Antibody side chains at the surface of an oyster YqaJ domain protein

We start with an antibody Fv, a heavy chain (HC) paired with a light chain (LC), sitting against strands and a short loop of a YqaJ viral recombinase domain-containing protein from Ostreidae, the oysters. Every structure and every effect on binding here is computed, and none is measured.

The target, possibly one domain of the full protein: MQAYNIQPEILEVKCPYSAKDKTIAEAVETIADFCLEIQEFCGERTYKLKENHPYYDQVQGQLFVSNKLACDFVVWTPKDFVIVRIPQDIVWQSNISVLTDFYFHKCVPHLQQ

The starting design: VH: EVQLVESGGGLVQPKGSLKLSCAASGFVFLQHSMNWVRQAPGKGLEWVARIRNFRNNYVTYYADSVKDRFTISRDDSQSMLYLQMNNLKTEDTAMYYCVRIIGGYWGQGTSVTVSS VL: DIQMTQSPASLSASVGETVTITCRASGNIKNYLAWFQQKQGKSPQLLVYNANKLADGVPSRFSGSGSGTQYSLKINSLQPEDFGSYYCQHGYGKSHTFGGGTKLEIK

Here is the predicted structure of the unmutated complex.
């Protein structure tokens, strides 16, 4: 029987010291550069990793290198935790491919002696 | 990708029972409220039931039309949503959809026909 | 439970026209309102959430507005693919009831 939830995913856990005395909701509301934002959807709340936060680039880089489809991104404090599933971002990863192609086709030939 | 796949529909006689299932994938199921919504043939959408996540103690809510006859439940370890339907009436004939309200994700539905 | 009154129930329009569909709630739903489009034989698809926020991938000719108890969906410059049924749904409180629907047909 297939293991239900281990294959296509990586796991990343963050325990931000600045939020050690807070719930995740309190951390989002009171810590200006906190990595998560609240998305409210018709009275329901969920959390999203800010795409401009360095953790997003870290997650996408690891998904690209490991060839995995999604990351379960856990933000933990002693008061509570949240899991954010972050899928592979094709747009983000396409920029890596463009830069890699540029490097090998345009830059490397000029560096060879 | 988020996927919701309903099953368990069929033909059933009045006062009979039926249990619907919904298999969820592509998201962290245990963190989401889940819903059943139905649509009678040629009619509009009708919200049926809601179950909240583990953080909100799995609290359930029901439309008045199904209260005390239907039971919504979930199994977070298998990412499954259920609807137990008892004492079925012809008015319960509909397509039943599994719905994750955040992001607006709907399954393709499973058909229930209550007919003598 | 909060009831949603959606109008009109049926609407005929030509490609290129602008139409508006309205929903009235029996109590204040604090902008917890979504709009859905449903094509014949398909599951509903989200257009607008939180009254005025456009869902990903939805064309900008769709827009939502309103507050309190009065809400509207506007469709500018109708396209052939816009014909179908439209529903509002509130997300305030315990129940999440739908409006009665609006069938948008080609004139």

Numbering runs sequentially along each chain, with no antibody scheme. Antibody residues always carry HC or LC, and all others belong to the target.

Let us look at two stretches of the target. In the first, Phe41 is surrounded by HC Ile101 and HC Ile102 from CDR-H3 and by the framework residues LC Leu46 and LC Tyr49. Glu44 takes a hydrogen bond from HC Ser33 and a salt bridge from HC Arg50. LC Tyr32 hydrogen-bonds to Glu40, and LC Asn50 to the backbone of Glu40 and Cys42.

In the second stretch, HC Val28 rests on Ile83 and Arg85, and HC Phe54 on Phe81, while HC Gln31 and HC Arg55 hydrogen-bond to the backbone of Ile83 and Phe81, respectively. We compare each mutant with the parent sequence, meaning the best design up to that point.

1. We begin with HC Gly103 to Val, in CDR-H3, where the glycine only grazes Phe41. The predicted consequence is weaker binding, so we keep the parent sequence. Valine gets no better hold on Phe41, and LC Tyr32 stops resting against Glu40. The loop may need glycine's small size or backbone freedom here.

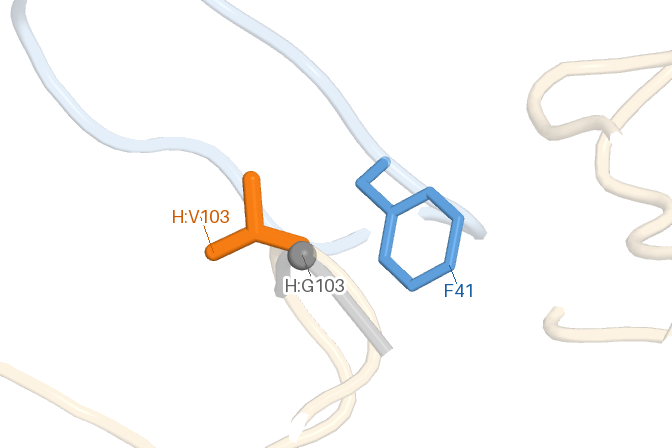
HC Gly103 to Val beside Phe41, with the old side chain in gray, the new one in orange and the target in blue. The close-ups each come from a single predicted structure, whose polar contacts are dashed; the discussion ignores those that don't recur across predictions.

2. Next is HC Arg55 to Lys, in CDR-H2, where arginine hydrogen-bonds to the Phe81 backbone. This mutant's predicted affinity increases, and it becomes the parent sequence. Lysine keeps that bond and adds a salt bridge with Asp80. Both side chains are positive, so the advantage is probably geometric: the compact amine seems able to serve both partners at once.

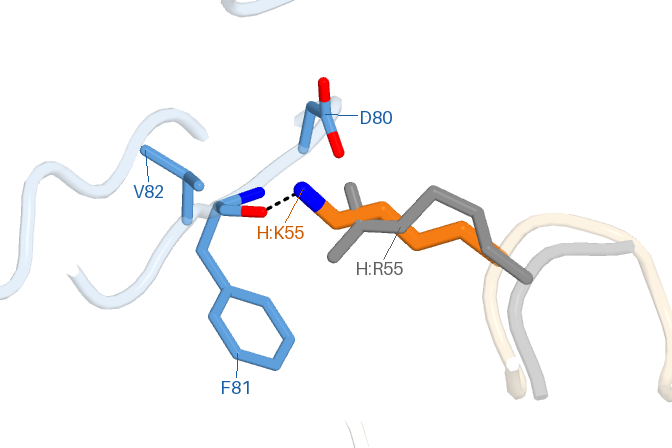
HC Arg55 to Lys with target Asp80, Phe81 and Val82.

3. Now we pair HC Gly103 to Gln with LC Tyr49 to Lys. The glycine is at the edge of Phe41, and the tyrosine lies against it. As a result of these swaps, predicted affinity falls, and we take neither. Glutamine hardly reaches Phe41. Lysine still touches it and LC Asn50 joins in, but HC Ile101 loses Phe41 and HC Gln31 loses Val82. Replacing the glycine could be costly again, as could trading an aromatic ring for a charge, but we cannot separate the two.

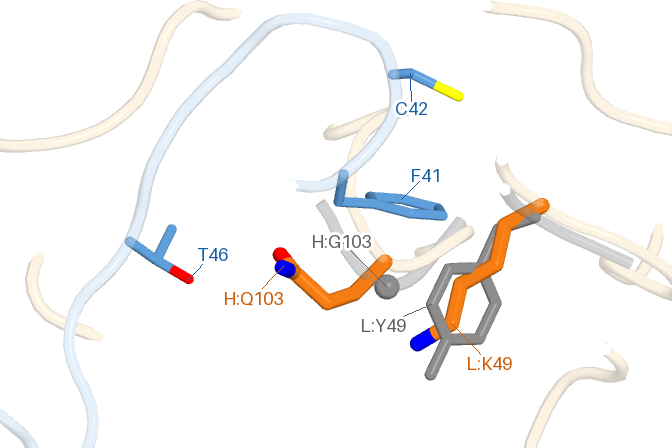
LC Tyr49 to Lys and HC Gly103 to Gln with target Phe41, Cys42 and Thr46.

4. Consider HC Gly104 to Asp with LC Leu33 to Pro, in CDR-H3 and CDR-L1. The old residues just brush Phe41 and Cys42, respectively. The prediction is probably looser than the parent sequence, which stays. Aspartate now presses against Phe41, and proline has no lasting target contact. Nearby contacts shuffle: HC Ser33 gains a backbone hydrogen bond to Glu44, for example, while HC Ile102 trades Glu44 for Cys42. A carboxylate against a hydrophobic ring may be unfavorable, or proline may strain its loop.

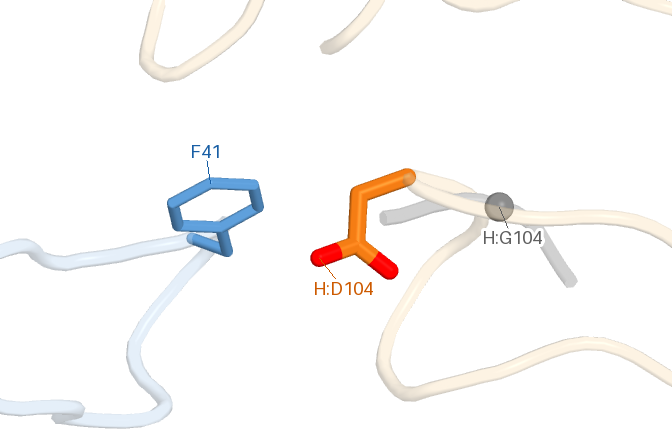
HC Gly104 to Asp beside target Phe41.

5. This mutant combines HC Ile102 to Val with LC Tyr32 to Arg. Isoleucine contacts Phe41 and Glu44, while tyrosine hydrogen-bonds to Glu40 and covers Cys42 and Gly43. Predicted binding with the pair improves, and both enter the parent sequence. Valine keeps isoleucine's contacts and also meets Thr46. Arginine still covers the loop, and now forms a salt bridge with Glu40. Better charge matching and a neater fit are both plausible, but neither swap is tested alone.

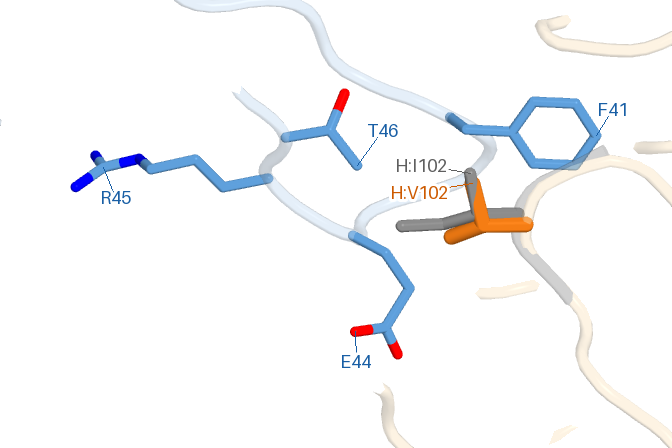
HC Ile102 to Val with target Phe41, Glu44, Arg45 and Thr46.

6. We move to CDR-H1 for HC Leu30 to Met, where leucine has no consistent contact with the target. Here the prediction is that binding holds, and we keep leucine. The flexible methionine reaches Tyr4, Phe81 and Ile83, so touching more of the target does not necessarily help.

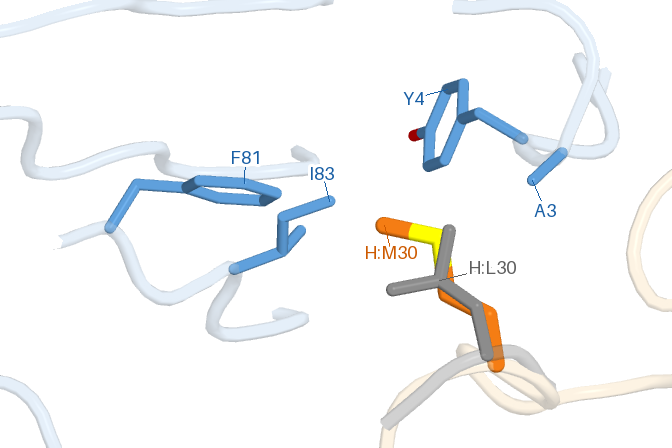
HC Leu30 to Met with target Ala3, Tyr4, Phe81 and Ile83.

7. In the same loop, HC Ser33 to Ala removes the hydroxyl that hydrogen-bonds to Glu44. The mutant's predicted affinity is maintained, and the parent sequence stands. Alanine only skims Glu44. The bond seems to be worth little, perhaps because water can satisfy the carboxylate about as well.

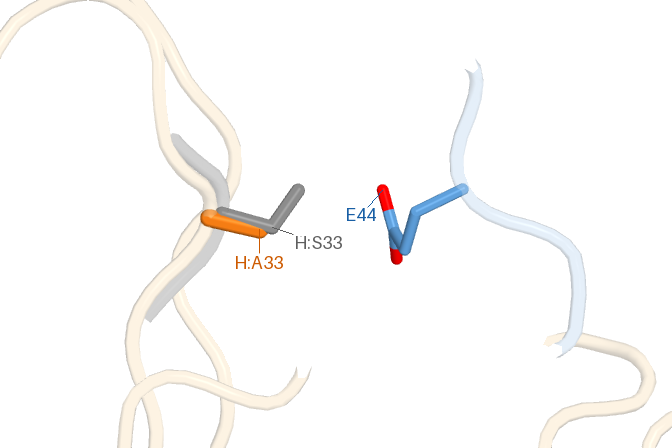
HC Ser33 to Ala beside target Glu44.

8. HC Phe27 to Tyr adds a hydroxyl to a CDR-H1 ring that scarcely meets Arg85. With this swap, predicted affinity is neither gained nor lost, so phenylalanine stays. Tyrosine is just as peripheral, and its hydroxyl apparently finds no target partner.

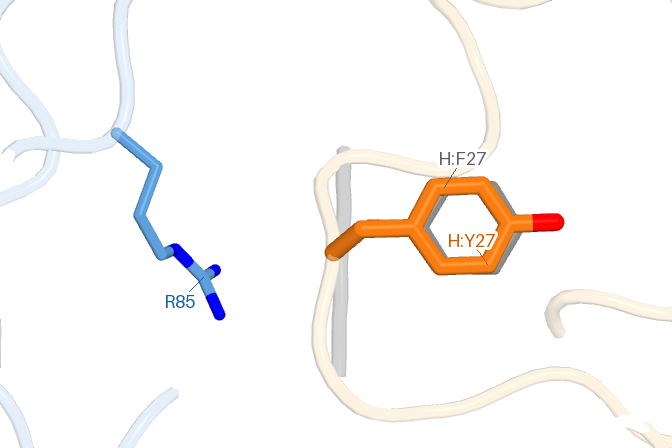
HC Phe27 to Tyr beside target Arg85.

9. Over in CDR-L2 we try LC Asn50 to Arg. Asparagine hydrogen-bonds to the backbone of Glu40 and Cys42. This one is predicted to be far looser than the parent sequence, and we drop it. Arginine leans on Glu40 without forming a salt bridge, and both backbone bonds vanish, although HC Ile101 picks up Cys42. The short amide probably fits this backbone in a way the long side chain cannot, even with an acidic residue close by.

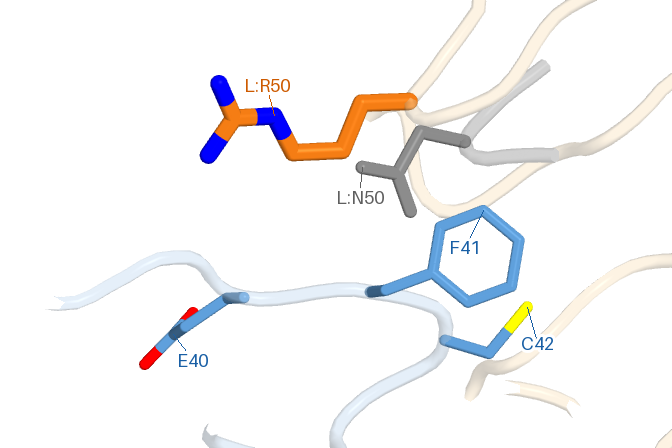
LC Asn50 to Arg with target Glu40, Phe41 and Cys42.

10. Back in CDR-H1 is HC Gln31 to Met. Glutamine lies against Ile83 and hydrogen-bonds to its backbone. Computed binding with methionine improves, giving us a new parent sequence. The hydrogen bond goes, and methionine settles against both Val82 and Ile83. On these nonpolar residues, hydrophobic contact is likely worth more than the amide's bond.

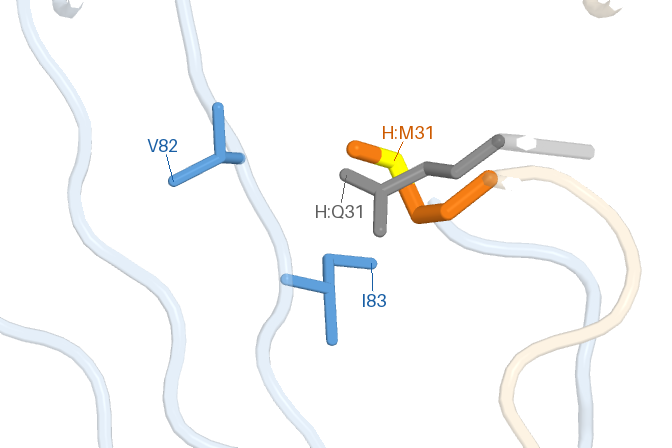
HC Gln31 to Met with target Val82 and Ile83.

11. We revisit HC Leu30 to Met, together with LC Gly91 to Phe in CDR-L3. Leucine now grazes Ile83, and glycine grazes Cys42 and Gly43. The predicted consequence is that binding holds, and neither swap goes forward. Methionine meets Phe81 and phenylalanine meets Cys42. However, HC Val28 loses Arg85, and the salt bridges from HC Arg50 to Glu44 and LC Arg32 to Glu40 disappear. Gains and losses may cancel.

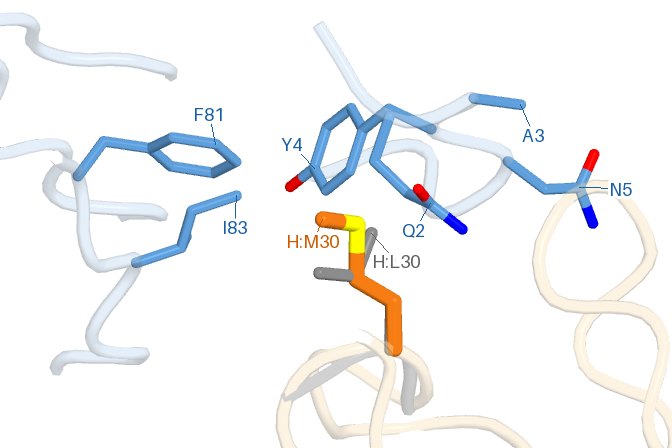
HC Leu30 to Met with target Gln2, Ala3, Tyr4, Asn5, Phe81 and Ile83.

12. HC Arg50 to His changes the CDR-H2 residue that makes the salt bridge with Glu44. This mutant's predicted affinity stays level, and we keep arginine. Histidine makes no stable target contact, so the bridge appears dispensable. Its attraction may only just repay the cost of taking water away from the charges.

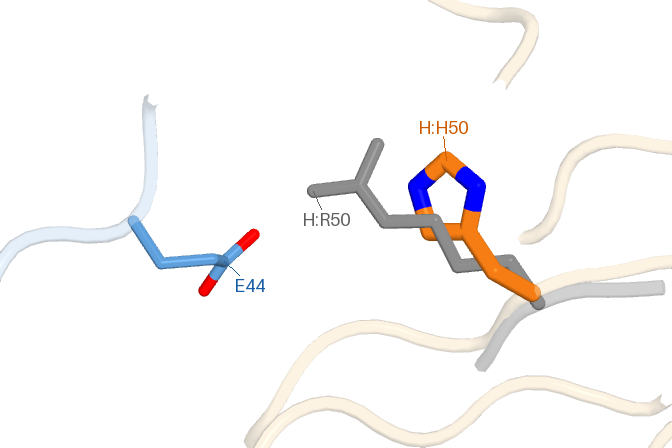
HC Arg50 to His beside target Glu44.

13. Also in CDR-H2 is HC Phe54 to Leu, where the ring rests on Phe81. As a result of the swap, predicted affinity neither rises nor falls, and the parent sequence remains. Leucine makes only glancing contact with Phe81, which suggests that this aromatic pairing contributes little.

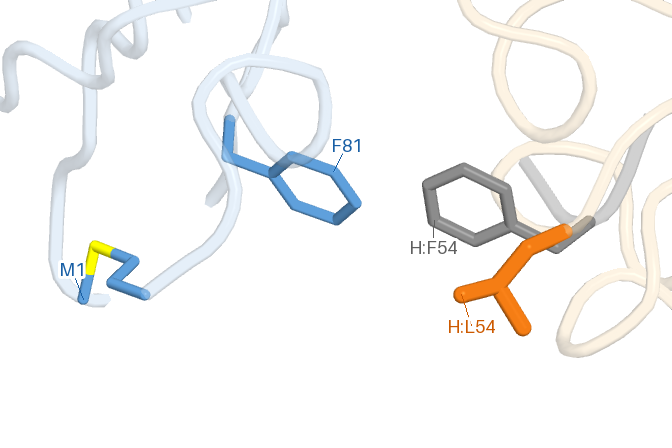
HC Phe54 to Leu with target Met1 and Phe81.

14. Now take LC Gly91 to Leu, where glycine sits at the fringe of Cys42 and Gly43. In the prediction it is probably indistinguishable from the parent sequence, so glycine stays. Leucine contacts Cys42, while LC Arg32 loses its bridge to Glu40. As with phenylalanine, there seems to be room for bulk here but no net reward.

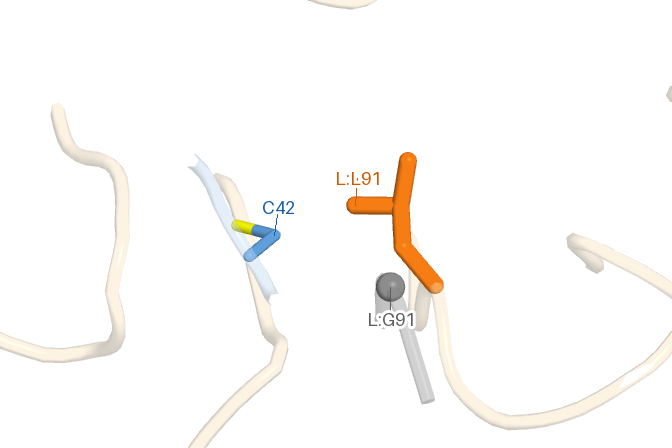
LC Gly91 to Leu beside target Cys42.

15. We return to CDR-H1 with HC Ser33 to Lys. In the current parent sequence, serine only brushes Glu44. Predicted binding with lysine holds, and we do not adopt it. Lysine lies along Glu44 and forms a salt bridge, but the bridges from HC Arg50 and LC Arg32 are lost. It may simply replace one partner of Glu44 with another.

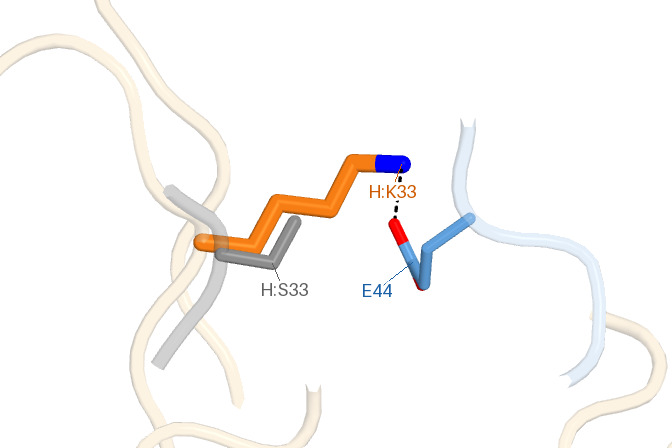
HC Ser33 to Lys beside target Glu44.

16. Here is HC Ile101 to Phe, in CDR-H3, where isoleucine now touches Phe41 and Glu44 only lightly. The computed consequence is that binding holds, so isoleucine stays. The ring contacts Phe41, Cys42 and Glu44, while LC Arg32 again loses its bridge to Glu40. The two changes may offset each other, or both may matter little.

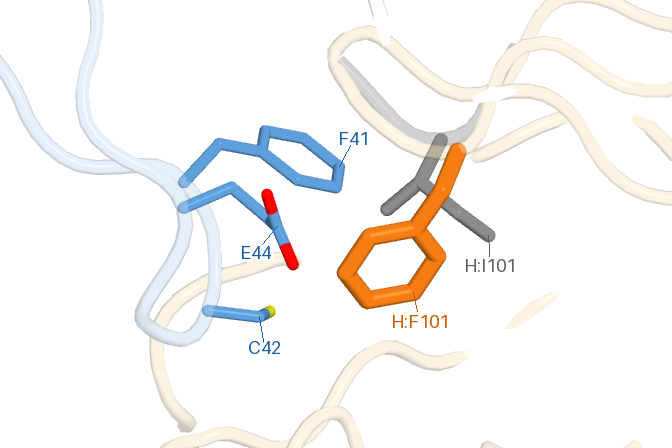
HC Ile101 to Phe with target Phe41, Cys42 and Glu44.

Our best design is therefore mutant 10, carrying HC Gln31 to Met, HC Arg55 to Lys, HC Ile102 to Val and LC Tyr32 to Arg. It is predicted to bind far better than the start, with a confidently modelled interface.

The final design: VH: EVQLVESGGGLVQPKGSLKLSCAASGFVFLMHSMNWVRQAPGKGLEWVARIRNFKNNYVTYYADSVKDRFTISRDDSQSMLYLQMNNLKTEDTAMYYCVRIVGGYWGQGTSVTVSS VL: DIQMTQSPASLSASVGETVTITCRASGNIKNRLAWFQQKQGKSPQLLVYNANKLADGVPSRFSGSGSGTQYSLKINSLQPEDFGSYYCQHGYGKSHTFGGGTKLEIK

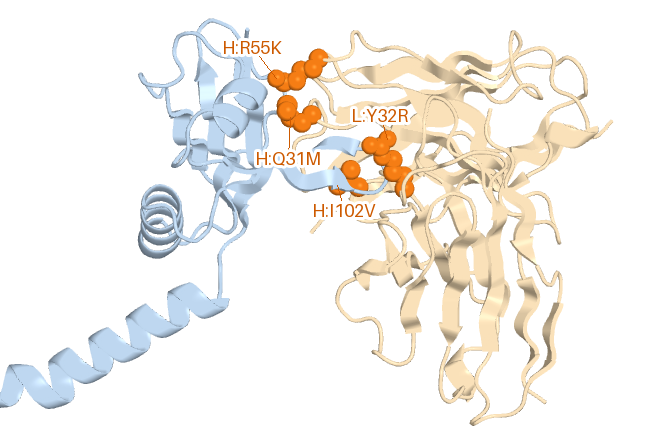
The whole final complex, with the target in pale blue, the antibody in pale orange and the side chains that differ from the start as orange spheres.

So what does this target want? Along Asp80 to Ile83, the predictions favor lysine at HC 55, reaching both Asp80 and the Phe81 backbone, and a flexible nonpolar side chain, methionine, at HC 31. Along Glu40 to Thr46, they favor the short amide of LC Asn50 against the backbone, with HC Val102, LC Leu46 and LC Tyr49 providing hydrophobic cover for Phe41. Valine at HC 102 and arginine at LC 32 are favored as a pair, although the arginine's salt bridge can disappear without a net predicted loss.

The predictions are largely indifferent to the polar partners of Glu44, to the ring at HC 54, and to extra contact from HC 30, HC 101 or LC 91. They argue most strongly against arginine at LC 50, and also favor leaving HC Gly103 alone. Charges beside Phe41 and proline at LC 33 look worth avoiding too, though that evidence comes only from paired swaps.